# Nanobody swaps against a Clostridium HPt domain-containing protein

Target, an HPt domain-containing protein from Clostridium: MNITEKDLVVEVKEKYRDLVPIFLNARLSDVEKLEVAVEFSDFETVGLIGHSIHGAGGSYGFQFASKLGEELEAAAARENSTEIIAIINSLREYLASVKVTYID

Starting nanobody (VHH), numbered sequentially along the chain: QVQLQESGGGLVQAGGSLRLSCKASGIVANAKFMTWYRQAPGKERELVALITSGGVSRTVDSVKGRFTISRDNVQNTVYLEMNNLKPEDTAVYYCNARLAGSDEQYWGQGTQVTVSS

Predicted structure:
């Protein structure tokens, strides 16, 4: 999945500024857990983490992360490790590149 | 070049404990995964435990609660604490490092663990 420039900009209300690093660090932890889960062919765990990313991404306005979470759920249901690894790599790239702009 | 050096194997009675060490040097110091595998006589090499650079770890069900993997990123050393050892744990234990990016794997020479009944 290719990340576009619009995908990389997220607007978040200023009052949530302190929560953004916590949210992003949780997603970096999710990447490591996903890597372990797919290595063990634990597709149930991949699906559960994917569901969590989908919900949390949507709630914080990180729509591309939310979409990757939904794709992880689908790939886990197909038990497709190659597809899962590709999605994990896209998520890691996104988290490394995403820029947050704070608005009032 | 890559250096993975296992140590800590030996002979122990059932119920006993051992601590395996794997010293990593060079390119594998920041490996994505550090993994312990084992190979019993006449069997295929099997995964035992894995730990990420961030400290996320997992063991296979057959050793859950008995084996613990840990990592010292300053000393670039991975440990396998083995408790309540059983004769079926007898195997050569191998350290493995998997690089990010390239996904290239590096193997140590192995250390023998023998558990007598």
């Amino acid at each position: 999945m290719n990340i576009t420039e619009k995908d990389l900009v997220v607007e978040v209300k200023e009052k949530y500024r302190d929560l953004v690093p916590i949210f992003l660090n949780a997603r970096l932890s999710d990447v490591e857990k996903l890597e372990v889960a797919v290595e063990f062919s634990d597709f149930e765990t991949v699906g559960l983490i994917g569901h969590s990313i989908h919900g949390a991404g949507g709630s914080y306005g990180f729509q591309f992360a939310s979409k990757l979470g939904e794709e992880l759920e689908a790939a886990a249901a197909r038990e497709n490790s190659t597809e899962i690894i590709a999605i994990i790599n896209s998520l890691r790239e996104y988290l490394a590149s995403v820029k947050v702009t704070y608005i009032d | 070049q890559v250096q993975l050096q296992e140590s800590g194997g030996g002979l122990v009675q059932a119920g006993g404990s051992l601590r395996l060490s794997c010293k990593a040097s060079g390119i594998v110091a920041n490996a994505k995964f550090m993994t312990w595998y084992r190979q019993a006589p006449g069997k295929e090499r099997e995964l035992v435990a894995l730990i990420t650079s961030g400290g996320v770890s997992r063991t296979v069900d057959s050793v859950k609660g008995r084996f613990t993997i840990s990592r010292d990123n300053v000393q670039n050393t991975v440990y396998l604490e083995m408790n309540n050892l059983k004769p079926e744990d007898t195997a050569v234990y191998y350290c493995n490092a998997r690089l990010a990016g390239s996904d290239e794997q590096y193997w140590g020479q192995g250390t023998q663990v023998t558990v007598s009944s």

All structures and outcomes here come from computational prediction, and real binding may differ.

## 1. K32->N and R58->K

Binder K32 in CDR1 grazes target E35, while binder R58 in CDR2 rests on target V36, F40 and D42, forming a salt bridge with the last. With both swapped, the modelled interaction gets weaker, and the starting design remains the incumbent. The complex cannot be placed reliably, so the effects of losing one charge and shortening another cannot be separated.

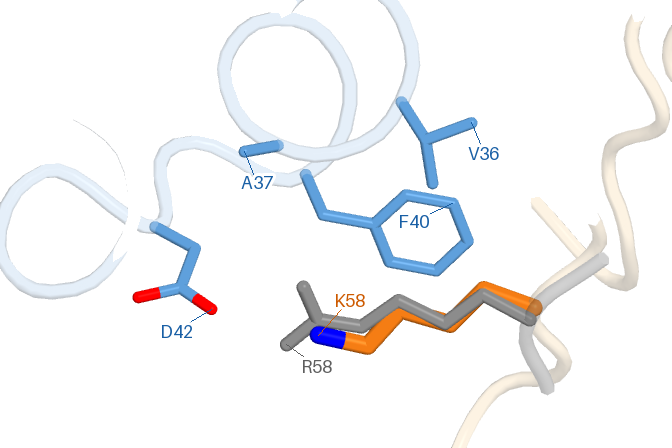
R58->K near target V36, F40 and D42, with the old side chain gray, the new one orange and target residues blue. Dashes in these pictures mark polar contacts in a single prediction; only those that persist from model to model count as bonds in the text.

## 2. T52->K

In CDR2, T52 lies against target E32 and hydrogen-bonds to it. The lysine design is a poorer predicted binder and is dropped. Its binding geometry is uncertain. Although lysine complements glutamate in charge, a long, flexible chain probably fits badly where a short hydroxyl already reaches its partner.

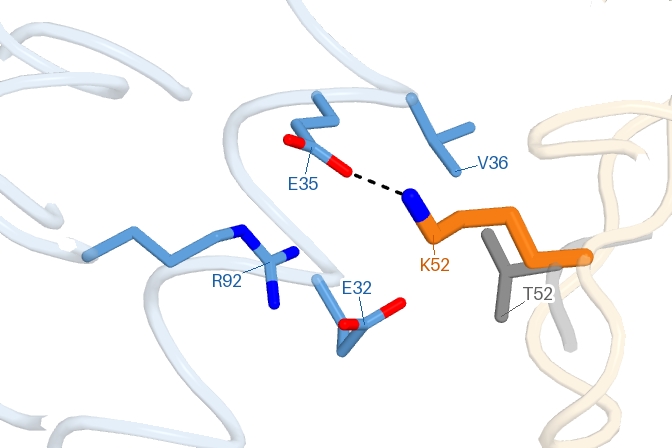
T52->K with target E32, E35, V36 and R92.

## 3. G54->R

CDR2 residue G54 only brushes target E32. Arginine leaves predicted binding about the same, and the incumbent stands. R54 packs against E32 and forms a salt bridge with it, but binder V56 loses its own contact with that glutamate. The gain and loss may cancel.

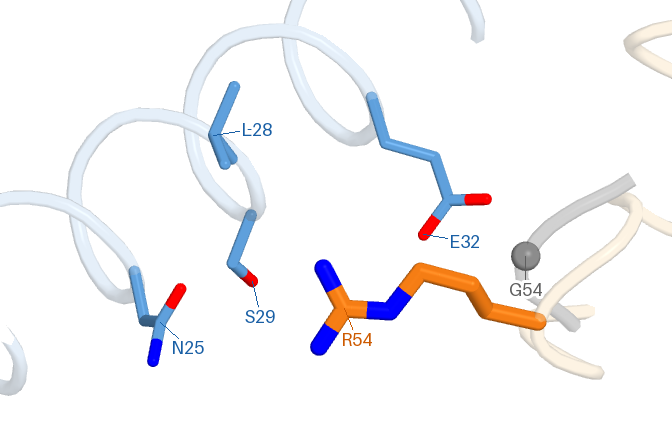
G54->R with target N25, L28, S29 and E32.

## 4. K32->R

This swap keeps the positive charge of binder K32, which makes only slight contact with target E35. The modelled interaction is essentially unchanged, so the lysine stays. R32 gains packing and a salt bridge with E35, but also sits near target R92, where repulsion between like charges may offset the benefit.

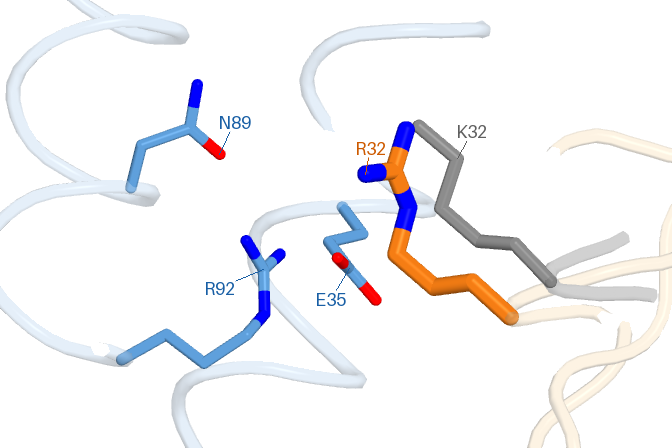
K32->R with target E35, N89 and R92.

## 5. S102->T

S102 in CDR3 has no persistent contact with the target. Threonine is expected neither to help nor to hurt, and it is not kept. It also stays clear of the target, which likely leaves its extra methyl group with nothing to contribute.

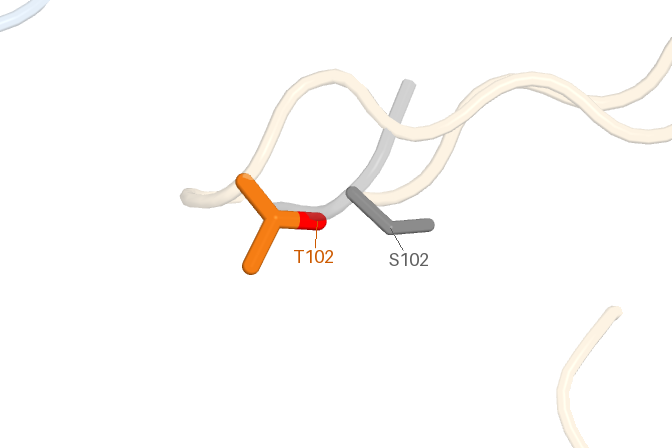
S102->T, with no target residue near enough to draw.

## 6. R58->G and D103->I

One swap removes the binder side chain that spans target V36, F40 and D42. The other makes D103, a CDR3 residue without lasting target contacts, hydrophobic. This design is predicted to bind more weakly and is set aside. No dependable arrangement of the complex emerges, and this design alone cannot show which swap is responsible.

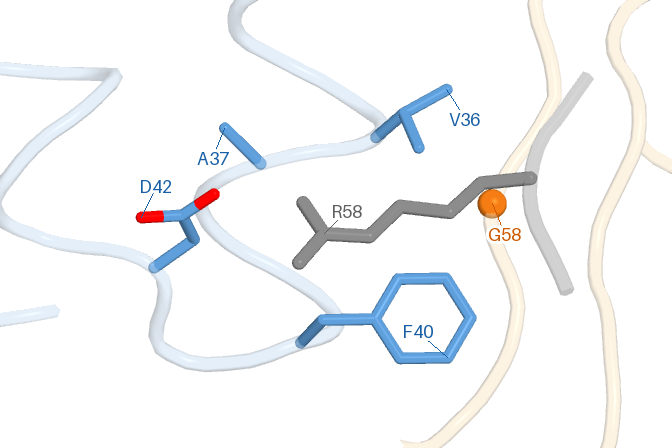
R58->G with target V36, A37, F40 and D42.

## 7. R58->G

Here glycine alone replaces binder R58, removing the side chain that covers target V36 and F40 and pairs with D42. Predicted binding holds roughly steady, and the incumbent is retained. G58 only skims V36 and F40, so the arginine's contacts appear dispensable. The loss in design 6 therefore probably comes from D103->I, alone or in combination, perhaps through the shape of CDR3.

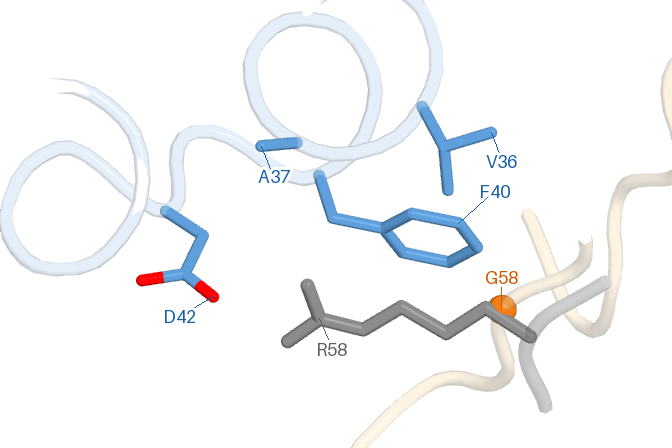
R58->G as a single swap, with target V36, A37, F40 and D42.

## 8. T52->R and G54->L

Both CDR2 positions face target E32, with T52 hydrogen-bonded to it and G54 in marginal contact. Enlarging the two together is predicted to diminish binding, and neither swap is adopted. The model does not settle on a binding mode. Design 2 makes the long basic residue at 52 a plausible cause, though the leucine may contribute.

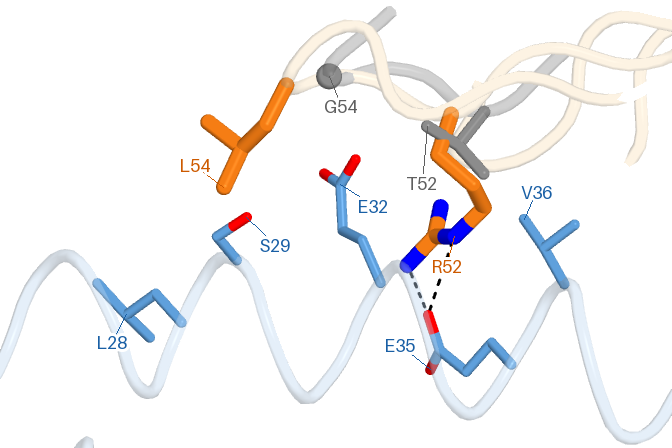
T52->R and G54->L with target L28, S29, E32, E35 and V36.

## 9. T52->S and R98->P

Binder T52 hydrogen-bonds to target E32, and R98 in CDR3 forms a salt bridge with target E39. The double swap gives a far poorer predicted binder and is discarded. Where it would sit on the target is unclear. Serine keeps a hydroxyl, whereas proline removes a charge and constrains the backbone, making R98->P the likelier cause, although neither swap is isolated.

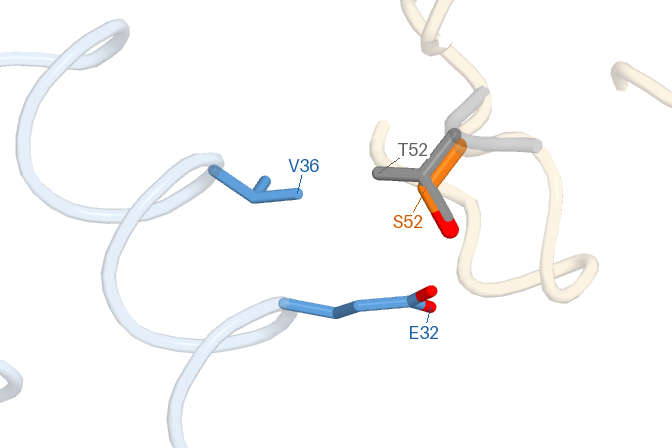
T52->S, laid onto the earlier design's pose, with target E32 and V36.

## 10. G55->R

G55 in CDR2 has only a glancing contact with target E32. The modelled interaction hardly changes, and the starting design is still the incumbent. R55 remains at the fringe without forming a salt bridge, and binder V56 loses its packing on E32. Positive charge near an acidic patch seems to offer little without a direct partner.

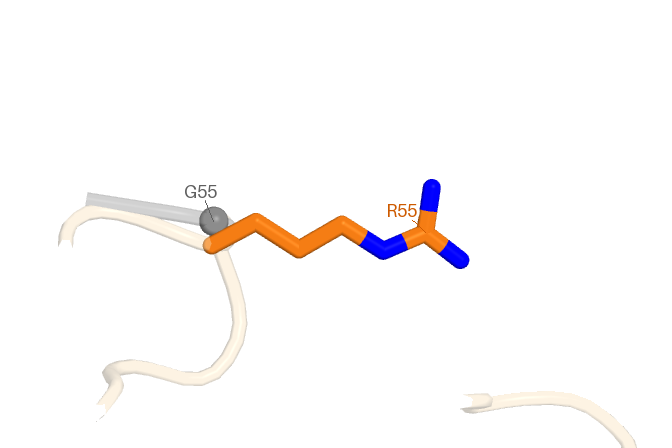
G55->R, with no target residue close enough to be shown.

## 11. F33->T and G54->H

Binder F33 in CDR1 lays its ring against target E35 and E39, while G54 in CDR2 grazes target E32. With both swaps, the design is predicted to bind much more tightly and becomes the incumbent.

T33 keeps only slight contact with E35. H54 packs against target E32 and hydrogen-bonds to it, including through backbone atoms. Binder K32 also gains packing on target E35 and a hydrogen bond to target N89. Removing a hydrophobic ring from between acidic residues may let CDR1 settle closer, while histidine supplies a polar partner for E32. Neither swap is tested alone, so the credit belongs to the pair.

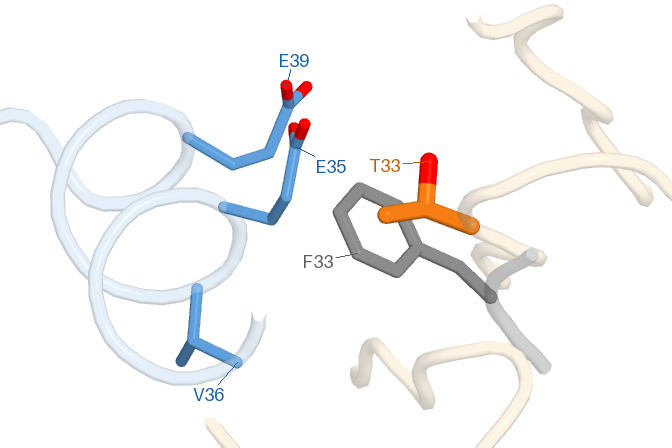
F33->T with target E35, V36 and E39.

## 12. R98->Y

Tyrosine replaces the CDR3 arginine that forms a salt bridge with target E39. The modelled interaction gets much weaker, so design 11 stays. The complex no longer has a well-defined arrangement. A neutral aromatic ring cannot reproduce the ion pair, which suggests, in line with design 9, that position 98 needs its positive charge.

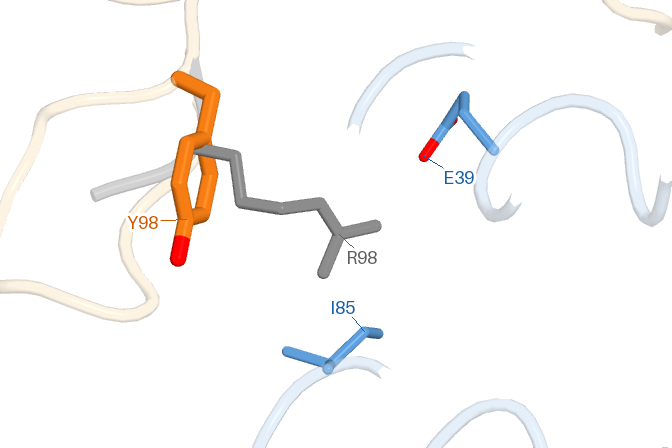
R98->Y with target E39 and I85.

## 13. L50->Y

In the incumbent, L50 of CDR2 sits against target V36 and E39. Tyrosine is expected to hurt binding severely and is rejected. No trustworthy placement is found for this design. Leucine suits the small hydrophobic surface of V36, and a larger, rigid ring probably crowds the target helix.

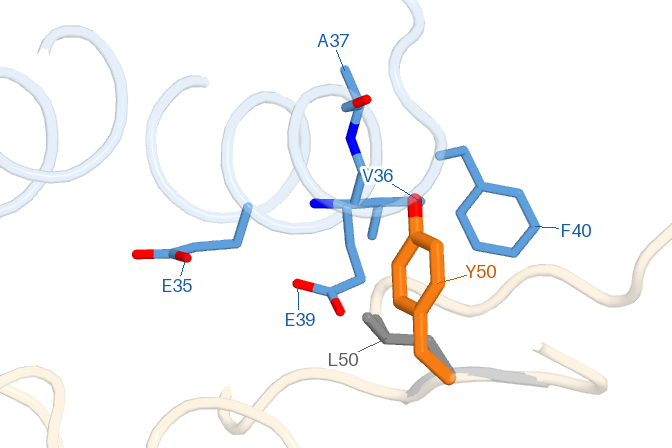
L50->Y, overlaid on the earlier design's pose, with target E35, V36, E39 and F40.

## 14. K32->R and R98->Y

Binder K32 now packs on target E35, forms a salt bridge with it and hydrogen-bonds to target N89, while R98 pairs with target E39. Swapping both is predicted to diminish binding sharply, and the incumbent holds. The docking geometry is again unresolved. R98->Y causes a large loss by itself in design 12, so it could explain this result without any contribution from K32->R.

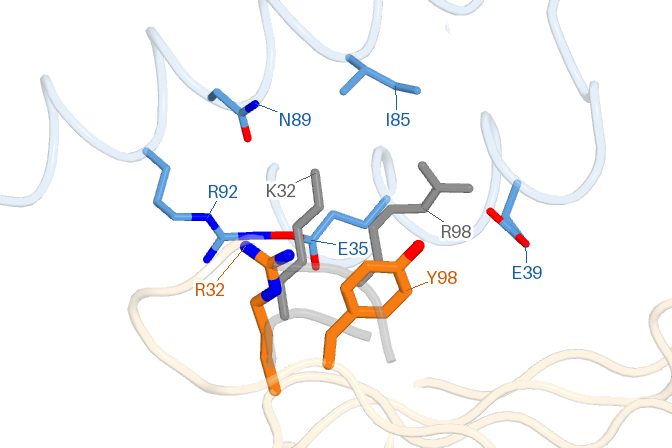
K32->R and R98->Y with target E35, E39, I85, N89 and R92.

## 15. S53->L

S53 lies in CDR2 between T52 and H54, making slight contact with target E32. Leucine yields a better predicted binder, which takes over as the incumbent. L53 touches E32 just as lightly, so the contacts do not explain the gain. An effect on loop conformation is possible.

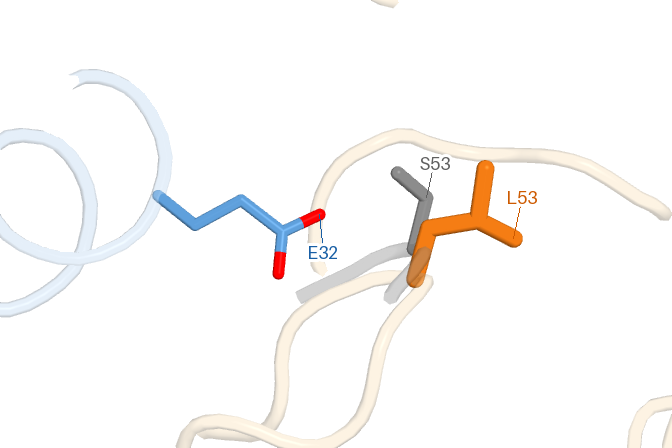
S53->L with target E32.

## 16. G55->V and A100->I

G55 in CDR2 brushes target E32, and A100 in CDR3 brushes target N89 and R92. Together, the swaps are expected to hurt binding, and design 15 is retained. V55 still only grazes E32, while I100 keeps a faint contact with R92 alone. Hydrophobic bulk beside these polar residues gains no real packing, and valine may strain a turn suited to glycine, but either swap could be responsible.

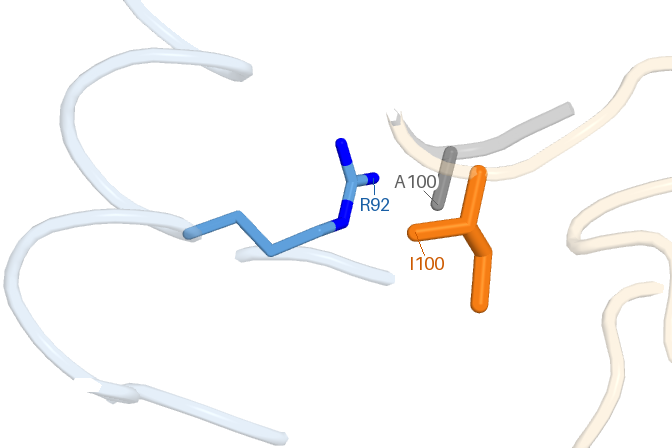
A100->I with target R92.

## 17. R98->K

Lysine preserves the charge of binder R98, the salt-bridge partner of target E39. The modelled interaction gets stronger, and this design becomes the incumbent. K98 keeps the salt bridge, while framework residue V60 loses its contact with target F40. The contacts do not account for the improvement, though the slimmer lysine may fit more easily. The result supports charge as the feature that proline and tyrosine lack here.

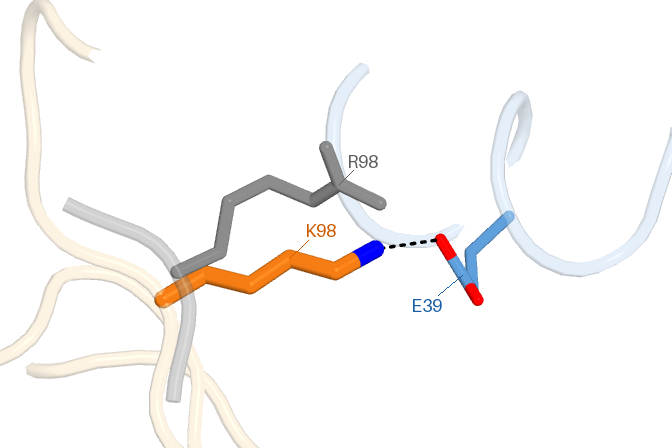
R98->K with target E39.

## Final design and what the target favors

Design 17 is the best overall. It carries F33->T, S53->L, G54->H and R98->K, has a confidently modelled interface, and is predicted to bind far more tightly than the start.

Final sequence: QVQLQESGGGLVQAGGSLRLSCKASGIVANAKTMTWYRQAPGKERELVALITLHGVSRTVDSVKGRFTISRDNVQNTVYLEMNNLKPEDTAVYYCNAKLAGSDEQYWGQGTQVTVSS

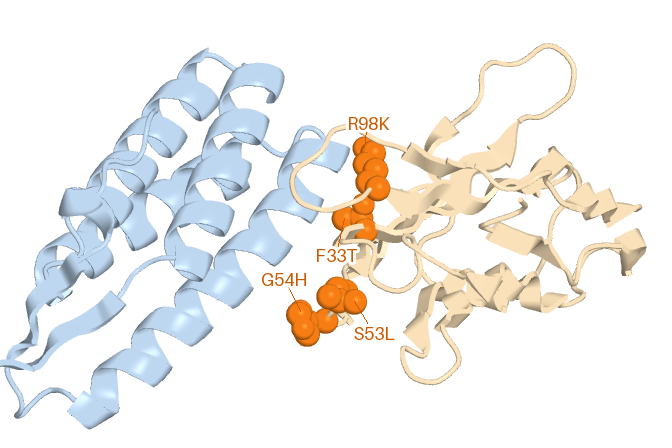
The final complex, with the target pale blue, the binder pale orange and side chains that differ from the start as orange spheres.

The predictions favor a binder that matches the acidic helical surface of target E32, E35 and E39 with well-placed polar partners. Target E39 calls for a positive charge at binder position 98, preferably lysine, and also takes a hydrogen bond from framework Y37. Target E35 pairs with binder K32, although target R92 is close by. Target E32 suits the hydrogen bonding of binder T52 and H54, with the histidine favored in combination with a small T33. Leucine at binder position 53 is preferred for reasons the contacts leave open.

For the hydrophobic patch, the models favor aliphatic side chains, with binder L50 and V56 on target V36 and framework L47 on target F40. Binder R58 covers both residues and pairs with D42 in a target loop, but appears dispensable in the starting design.

The predictions argue against removing the charge at binder position 98, placing tyrosine at 50, or putting long basic residues at 52. Added hydrophobic bulk at 55 and 100, or at 103, is disfavored only in the combinations tried. Arginine at 32, 54 or 55 brings no predicted gain, so the placement of charge appears to matter more than its amount.